# Covering the Strand and Helix Edge of a Staphylococcal YoaA Helicase

## The surface under the binder

The target is the DinG family ATP-dependent helicase YoaA from Staphylococcus, possibly only one domain of it. The binder, an antibody Fv, covers a patch where a strand with acidic residues runs into a polar loop, beside a helix edge that offers proline, phenylalanine and leucine. Every pose and every ranking here comes out of structure prediction; nothing has been measured.

Target sequence: MGMATYAVVDLETTGNQLDFDDIIQIGITFVRNNQIIDTYHSMIRTNLEIPPFIQALTSIEENMLQQAPYFNQVAQEIYDKIKDCIFVAHNVDFDLNFIKKAFKDCNIQYRPKKVIDTLEIFKIAFPTDKSYH

Starting Fv, heavy then light chain: VH: DVQLQESGPSLVKPSQTLSLTCSVTGDSISGSSWSWIRKFPGNRLEYMGYVFYKGRLVYNPSLKSRISITRDTSKNQYYLDLNSVTTEDTATYYCANSHSDYWGQGTLVTVSA VL: DIVLTQSPATLSVTPGNSVSLSCRASQSIGKFLHWYQQKSHESPRLLIKAAKELESGIPSRFSGSGSGTDFTLSINSVETEDFGMYFCQQAYSLPFTFGGGTKLEIK

A model of the two together, with the target as the first chain:
Amino acid sequence: MGMATYAVVDLETTGNQLDFDDIIQIGITFVRNNQIIDTYHSMIRTNLEIPPFIQALTSIEENMLQQAPYFNQVAQEIYDKIKDCIFVAHNVDFDLNFIKKAFKDCNIQYRPKKVIDTLEIFKIAFPTDKSYH
Amino acid sequence: DVQLQESGPSLVKPSQTLSLTCSVTGDSISGSSWSWIRKFPGNRLEYMGYVFYKGRLVYNPSLKSRISITRDTSKNQYYLDLNSVTTEDTATYYCANSHSDYWGQGTLVTVSA
Amino acid sequence: DIVLTQSPATLSVTPGNSVSLSCRASQSIGKFLHWYQQKSHESPRLLIKAAKELESGIPSRFSGSGSGTDFTLSINSVETEDFGMYFCQQAYSLPFTFGGGTKLEIK
């Protein structure tokens, strides 16, 4: 079946400023034919100092990142998994812009053919699953 | 050219709820963090509460039982409700973005019988 | 809560002279301190973020230094437009807190 695969992306970052903040966690749920077919998860190491309020908001402490890969060490793997998927996120511009910049910094040009904000669509794909904000 | 503007009553009676609106132009509130800050007589500033990215709400614990912050992304506004006010809540109220490089003009709210 | 103590409470200066304003935190806050200016009948304006990063559009006569518990805002060759209140604010832990302010006034 030539059904499209949806990559439902959820990022945690050091803040909301694209030019100054880094991704510190990436989670991806792959959905095809209304079923979860795969997942990907990685903590992402950053050289930025992370103030305690960010650690409290994300539940991500600096010691959890000490042995995590930098984004450039996992970028090709993530790209290969999502390059042919429909990009899906809650409040999609946030996650899309952060991941596109992170790829660009690794000399990868990520251009998803289709992008969906999950305000309506995610509820359909995960009718009984986790809440998104 | 982000602009923030507070609006609401300038006078509230003790025990009532103070309700204020922050209207934002020039940027979307859905992709950013916003806060309410007040300045008391005598120049003391206090962060009241924050709407962080992805809509996470954090209140100053000193106000936790009395404060509510909500937002309407379709109107590009966020709101402050402060319950059970006393004269100690008399202050100039500001809305600001998370990095506090954009502030509204402020609105003076007096709590008086 | 993290207490920020600003000194002096009032600082009188003749335009053209330089001044330093102090902010001391009750515990280490790393570099996560911001400086604001507030003139009469105006909203606060961010001057310095993260202890020493000058905000876009702020004159280079303003500078910040320090880390941990002791921070300084310096104004080189004070101009008449610089008079007003100055506040420090920690962005290290919730709730964020402000210092009590320093009033910079003409001598």

Numbering is sequential along each chain. Residues labelled heavy or light belong to the binder; all others belong to the target.

In the starting model, the heavy chain covers the strand and loop. Heavy Lys54 forms a salt bridge with Asp10 and heavy Arg56 another with Glu12, while heavy Tyr53 lies on Gly15, Asn16 and Phe94. Heavy Phe52 sits against Phe53 and Leu57. The light chain takes the helix edge: light Phe32 contacts Glu49 and Pro51, light Tyr92 covers Pro52, and light Leu94 and Phe96 both press on Phe53.

## Light chain over Glu49 and Pro52

The first candidate pairs light G30S in CDR-L1 with light S93M in CDR-L3. It is G30S + S93M that is being evaluated, and the resulting binder is predicted to be tighter than the starting design, so it becomes the incumbent. Light Gly30 has no steady partner, whereas Ser30 hydrogen-bonds to Glu49. Light Ser93 only grazes Pro52 and Phe53; Met93 rests firmly on Pro52. A larger nonpolar side chain plausibly suits a proline, but the two replacements arrive together and the gain cannot be divided between them.

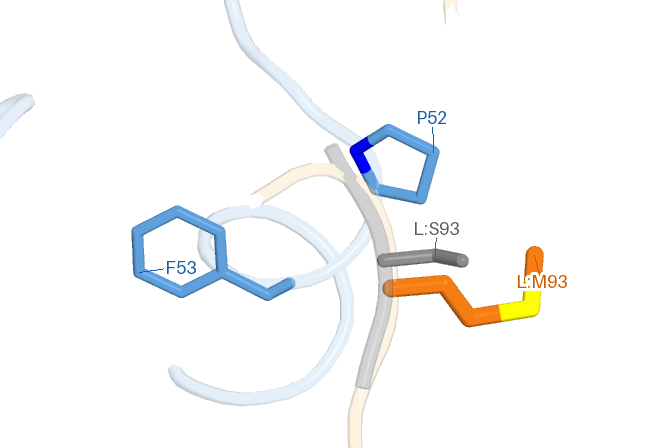
Light S93M in close-up, with the old side chain gray, the new one orange, and the target's Pro52 and Phe53 blue. In every panel, a dashed line is a polar contact in that particular model; the description keeps to bonds found in a majority of the models.

## Heavy 52 and the light-chain residues around Phe53

The next candidate combines heavy F52Y in CDR-H2 with light L94F in CDR-L3. The F52Y + L94F variant's affinity probably sinks far below the incumbent's, and the incumbent stays. Heavy Phe52 touches both Phe53 and Leu57, but Tyr52 keeps only Leu57. Light Leu94 sits on Phe53, while Phe94 makes only marginal contact with it. A new hydrogen bond from heavy Tyr53 to Thr13 does not make up the difference. Both replacements weaken the cover on Phe53, and the pairing leaves their shares unknown.

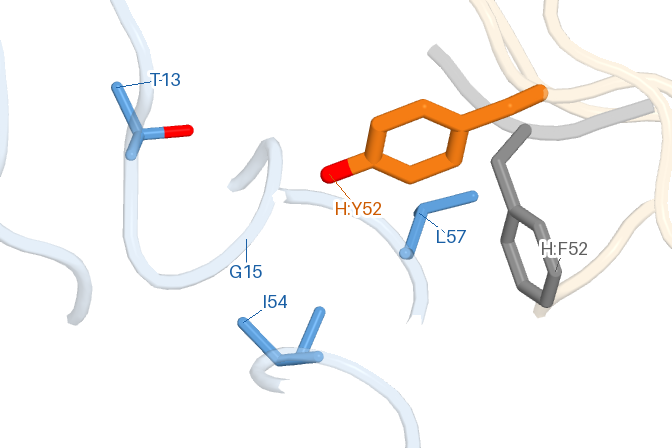
Heavy F52Y, with the old binder laid onto the new pose, near target residues Thr13, Gly15, Ile54 and Leu57.

Another candidate joins heavy F52L to light F96I in CDR-L3. The predicted verdict on F52L + F96I is strongly reduced binding, and it is not carried forward. Heavy Leu52 gives up Phe53 and Leu57, leaving a backbone hydrogen bond to Asn16. Light Ile96 loses the steady contact that Phe96 has with Phe53, and the backbone pairing between light Tyr92 and Phe53 disappears too. New heavy-chain contacts with Asp93, Glu12 and Asn16 appear elsewhere. Losing two aromatic rings beside Phe53 probably hurts, though neither loss is isolated.

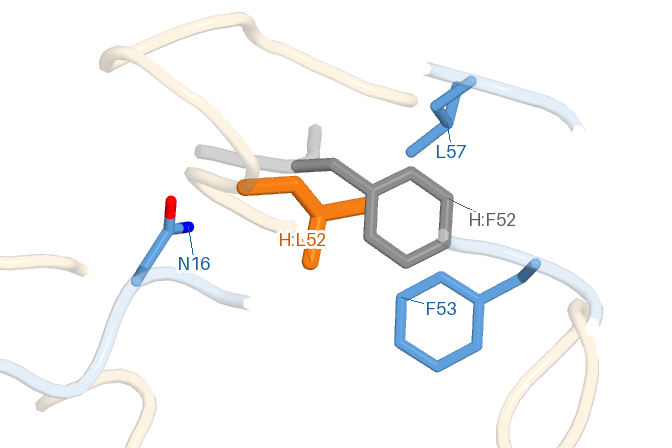
Heavy F52L beside target residues Asn16, Phe53 and Leu57.

Light F96W tests that CDR-L3 position alone. It is F96W that is being evaluated, and the resulting binder is predicted to be about as tight as the incumbent, which remains in place. Trp96 rests on Phe53 just as Phe96 does, and heavy Ser32 picks up a hydrogen bond to Asn16. The likely reading is that either aromatic ring serves against Phe53.

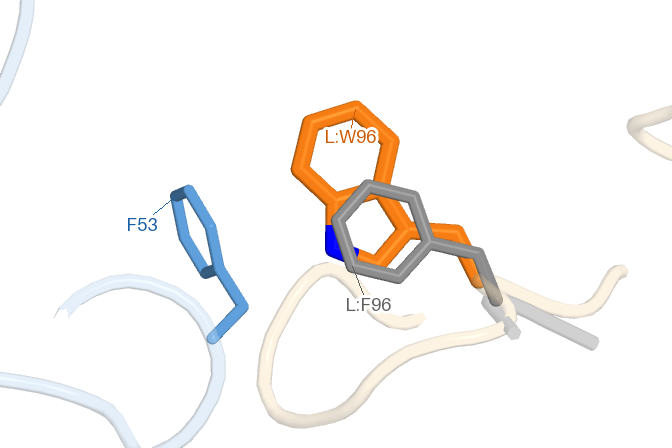
Light F96W beside the target's Phe53.

Light F32V changes a CDR-L1 residue at the Glu49 and Pro51 end of the site. The F32V variant's affinity probably sinks far below the incumbent's, so Phe32 stays. Phe32 covers both of those target residues. With Val32 the prediction no longer settles on a dependable docked arrangement, so there are no new contacts to interpret. The smaller, non-aromatic side chain may simply offer too little surface here.

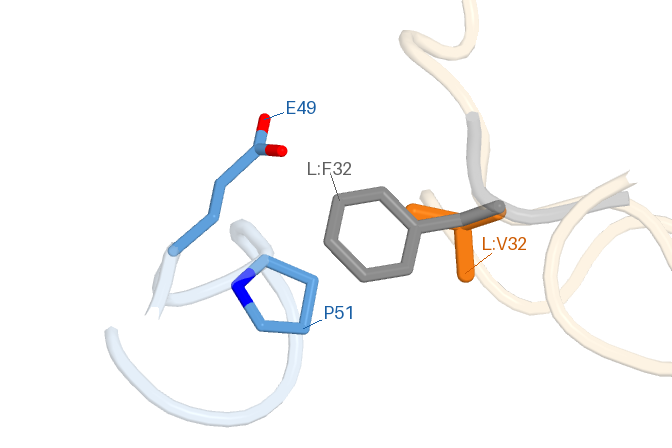
Light F32V, with the variant laid onto the earlier design's pose, near target residues Glu49 and Pro51.

## Heavy-chain loops near Asn16 and Asn91

This candidate carries heavy S32Q in CDR-H1 and heavy S98G in CDR-H3. The predicted verdict on S32Q + S98G is essentially unchanged binding, and the incumbent is kept. Both serines make only slight contact with Asn16, and neither Gln32 nor Gly98 holds a steady target contact. With so little at stake in either place, a level result is unsurprising.

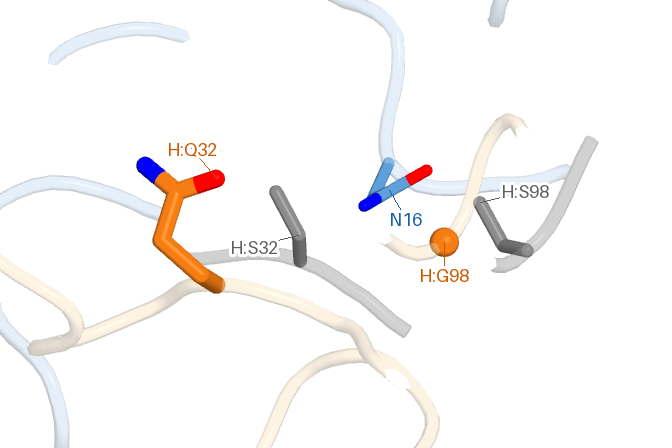
Heavy S32Q and S98G near the target's Asn16.

Heavy S30N sits in CDR-H1, close to Asn91. It is S30N that is being evaluated, and the resulting binder is predicted to be about as tight as the incumbent, so Ser30 stays. Ser30 hardly meets Asn91 in the incumbent, whereas Asn30 lies against it. The added contact at this polar spot evidently brings no clear predicted benefit.

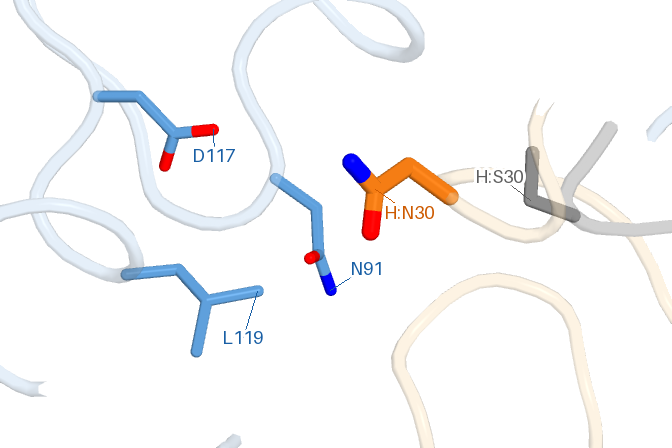
Heavy S30N near target residues Asn91, Asp117 and Leu119.

## Heavy 53 and 33 over the strand and loop

Heavy Y53W enlarges the aromatic side chain in CDR-H2 that lies over the loop. The Y53W variant's affinity probably rises above the incumbent's, and the candidate takes its place. Tyr53 hydrogen-bonds to the backbone of Thr13 and covers Gly15, Asn16 and Phe94. Trp53 keeps a hydrogen bond to Thr13 and those three contacts, then extends to Thr14, Phe53, Ile54 and Leu57. Light Tyr92 also gains contact with Pro51. The larger aromatic surface is the likeliest source of the gain.

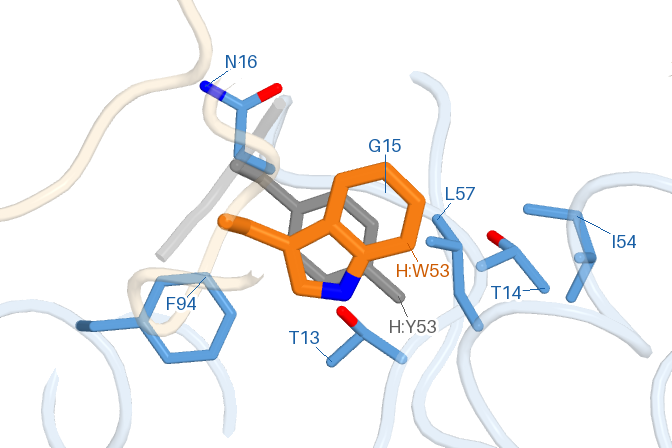
Heavy Y53W among target residues Thr13, Thr14, Gly15, Asn16, Ile54, Leu57 and Phe94.

Heavy S33D places an acid in CDR-H1, facing Asn16. The predicted verdict on S33D is improved binding, and it becomes the new incumbent. Ser33 only skims Asn16; Asp33 hydrogen-bonds to it. Heavy Trp53 also gains a hydrogen bond to Glu12, although heavy Lys54 loses a salt bridge with Asp95. A polar partner for Asn16 plausibly outweighs that loss.

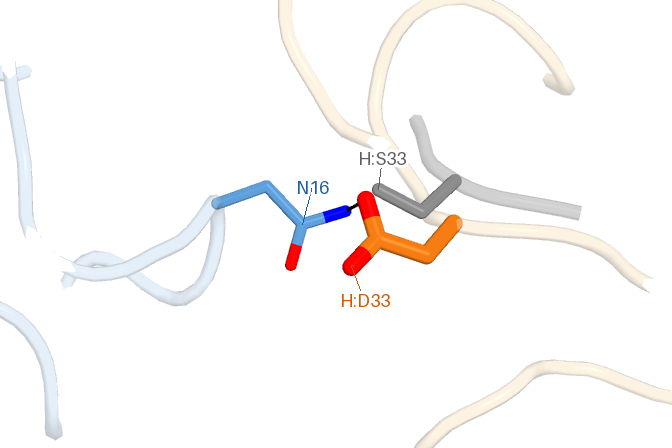
Heavy S33D beside the target's Asn16.

Heavy W53R returns to CDR-H2, exchanging the large ring for a charged chain. It is W53R that is being evaluated, and the resulting binder is predicted to be far looser than the incumbent, so Trp53 stays. Arg53 keeps contact with Phe94 and hydrogen-bonds to the backbone of Leu11, but the rest of Trp53's broad coverage goes, as do its bonds to Glu12 and Thr13. Heavy Lys54 also leaves Phe94. Positive charge near an acidic strand apparently cannot replace the lost aromatic surface.

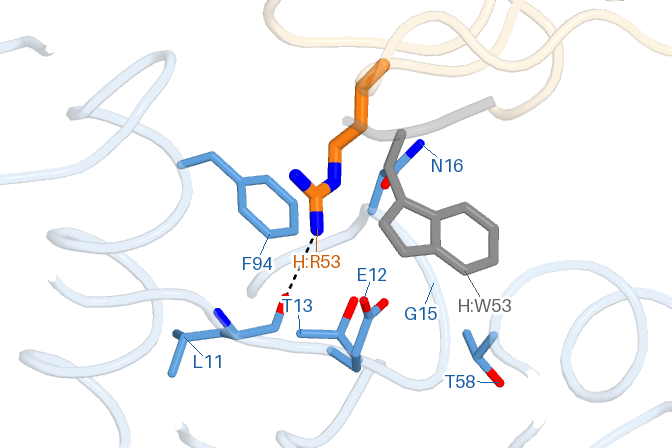
Heavy W53R near target residues Leu11, Glu12, Thr13, Gly15, Asn16, Thr58 and Phe94.

## Light 30 and 91 at the helix edge

Light S30T in CDR-L1 is paired with light A91L in CDR-L3. The S30T + A91L variant's affinity probably sinks below the incumbent's, and neither replacement is kept. Thr30 preserves the hydrogen bond to Glu49 and adds packing there; Leu91, like Ala91, only brushes Pro51 and Phe53. Across the interface, heavy Trp53 loses its bond to Glu12. These local contacts do not explain the drop, and its source is unresolved.

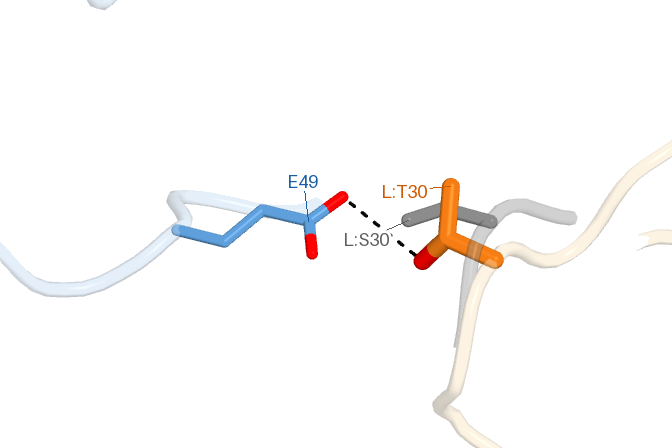
Light S30T beside the target's Glu49.

## Heavy 52, 53, 32 and 56 against Glu12 and Leu57

Here heavy F52Y and heavy W53R, adjacent in CDR-H2, are made together. The predicted verdict on F52Y + W53R is strongly reduced binding, and the incumbent holds. Tyr52 gains a hydrogen bond to Glu12 but loses Phe53. Arg53 forms a salt bridge with Glu12 and keeps Phe94, yet gives up most of what Trp53 covers. Heavy Arg56 loses its own salt bridge with Glu12, so one charge pairing appears to replace another. W53R is already predicted to be very costly alone, leaving the share due to F52Y unclear.

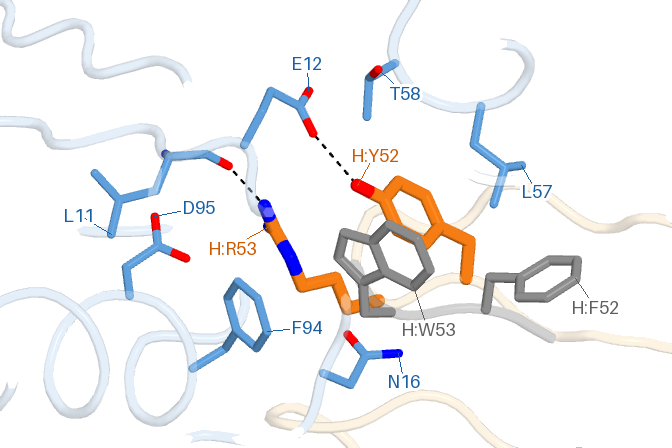
Heavy F52Y and W53R near target residues Leu11, Glu12, Asn16, Leu57, Thr58, Phe94 and Asp95.

Heavy F52Y appears again, now with heavy S32R in CDR-H1. It is S32R + F52Y that is being evaluated, and the resulting binder is predicted to be far looser than the incumbent, which stays unchanged. Arg32 makes no more of Asn16 than Ser32 does. Tyr52 again bonds to Glu12 and keeps Leu57 while losing Phe53, and heavy Trp53 loses Glu12, Phe53 and Leu57. The added polarity at position 52 may suit this greasy contact poorly, but the pairing prevents a firm assignment.

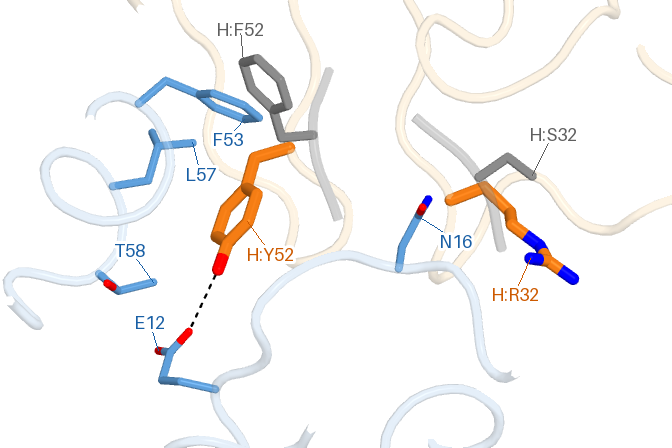
Heavy S32R and F52Y near target residues Glu12, Asn16, Phe53, Leu57 and Thr58.

Heavy R56Y replaces a charged CDR-H2 residue. The R56Y variant's affinity probably sinks below the incumbent's, so Arg56 remains. Tyr56 still packs against Leu57 and hydrogen-bonds to Glu12, but the salt bridge to Glu12 and the bond to the backbone of Leu57 are gone. Heavy Trp53 loses its Glu12 bond as well. Losing the positive charge opposite an acid is a likely part of the cost.

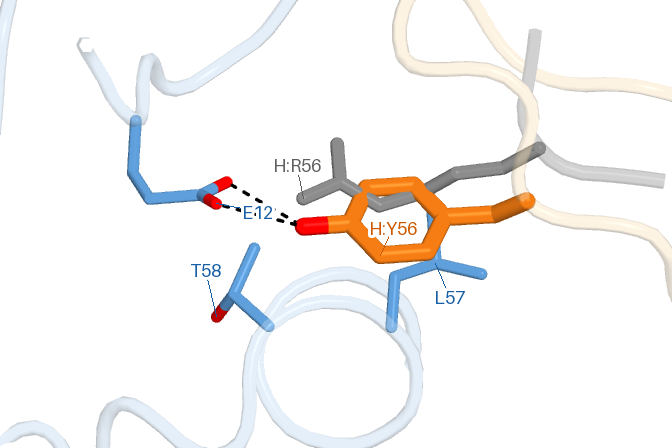
Heavy R56Y near target residues Glu12, Leu57 and Thr58.

## Light 92 and 53 at the periphery

Light Y92W enlarges an aromatic residue in CDR-L3. The predicted verdict on Y92W is essentially unchanged binding, and Tyr92 stays. Trp92 keeps Pro51, Pro52 and the backbone pairing with Phe53, and adds contact with Glu49. Either aromatic side chain seems adequate against the prolines.

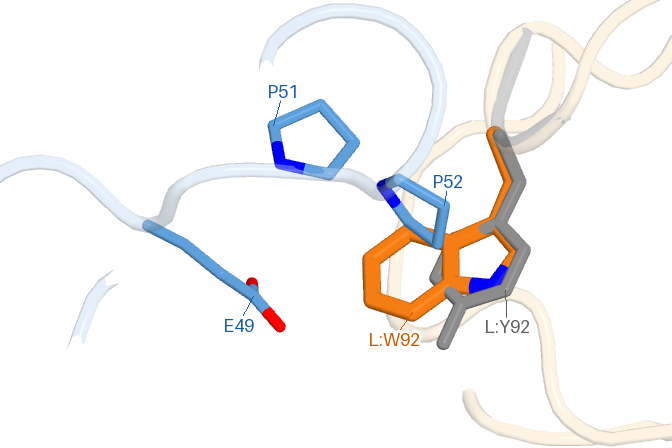
Light Y92W near target residues Glu49, Pro51 and Pro52.

Light E53T lies in CDR-L2. It is E53T that is being evaluated, and the resulting binder is predicted to be about as tight as the incumbent, so Glu53 is retained. Neither Glu53 nor Thr53 has a steady target contact, which fits the level result.

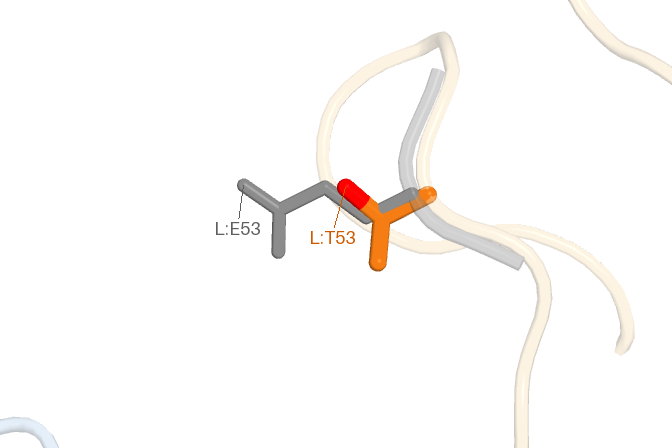
Light E53T, with no target residue close enough to be drawn.

## The assembled interface

The best design overall is the incumbent carrying light G30S and S93M with heavy Y53W and S33D. It is predicted to bind far more tightly than the starting Fv, with a confidently modelled interface.

Final Fv, heavy then light chain: VH: DVQLQESGPSLVKPSQTLSLTCSVTGDSISGSDWSWIRKFPGNRLEYMGYVFWKGRLVYNPSLKSRISITRDTSKNQYYLDLNSVTTEDTATYYCANSHSDYWGQGTLVTVSA VL: DIVLTQSPATLSVTPGNSVSLSCRASQSISKFLHWYQQKSHESPRLLIKAAKELESGIPSRFSGSGSGTDFTLSINSVETEDFGMYFCQQAYMLPFTFGGGTKLEIK

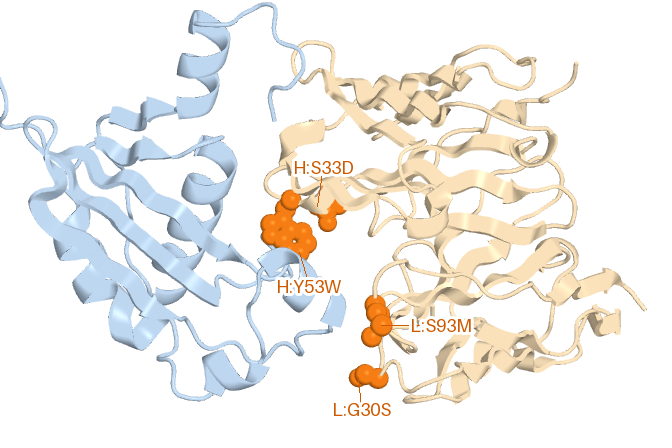
The whole final complex, with the target pale blue, the binder pale orange, and the side chains that differ from the start shown as orange spheres.

## What this target wants from a binder

The predictions favor a broad aromatic at heavy 53, where Trp surpasses Tyr and Arg does badly. They also favor keeping Phe at heavy 52 against Phe53 and Leu57: every candidate with Tyr or Leu there falls far behind, though always alongside another replacement. Near the acidic strand, heavy Arg56 is worth keeping for Glu12. Heavy Lys54 pairs with Asp10 in the final model, but its replacement is untested. Asp at heavy 33 offers Asn16 a useful polar partner.

On the light chain, the predictions favor Phe at 32, and an aromatic at both 92 and 96: Tyr or Trp at 92, Phe or Trp at 96. Ser30 and Met93 are favored as a pair, their separate worth unknown. Heavy 30 and light 53 tolerate the single replacements tried, but offer no evident gain. What to avoid is trading aromatic cover on the helix edge and loop for small or charged side chains, or assuming that a new polar contact will repay the loss.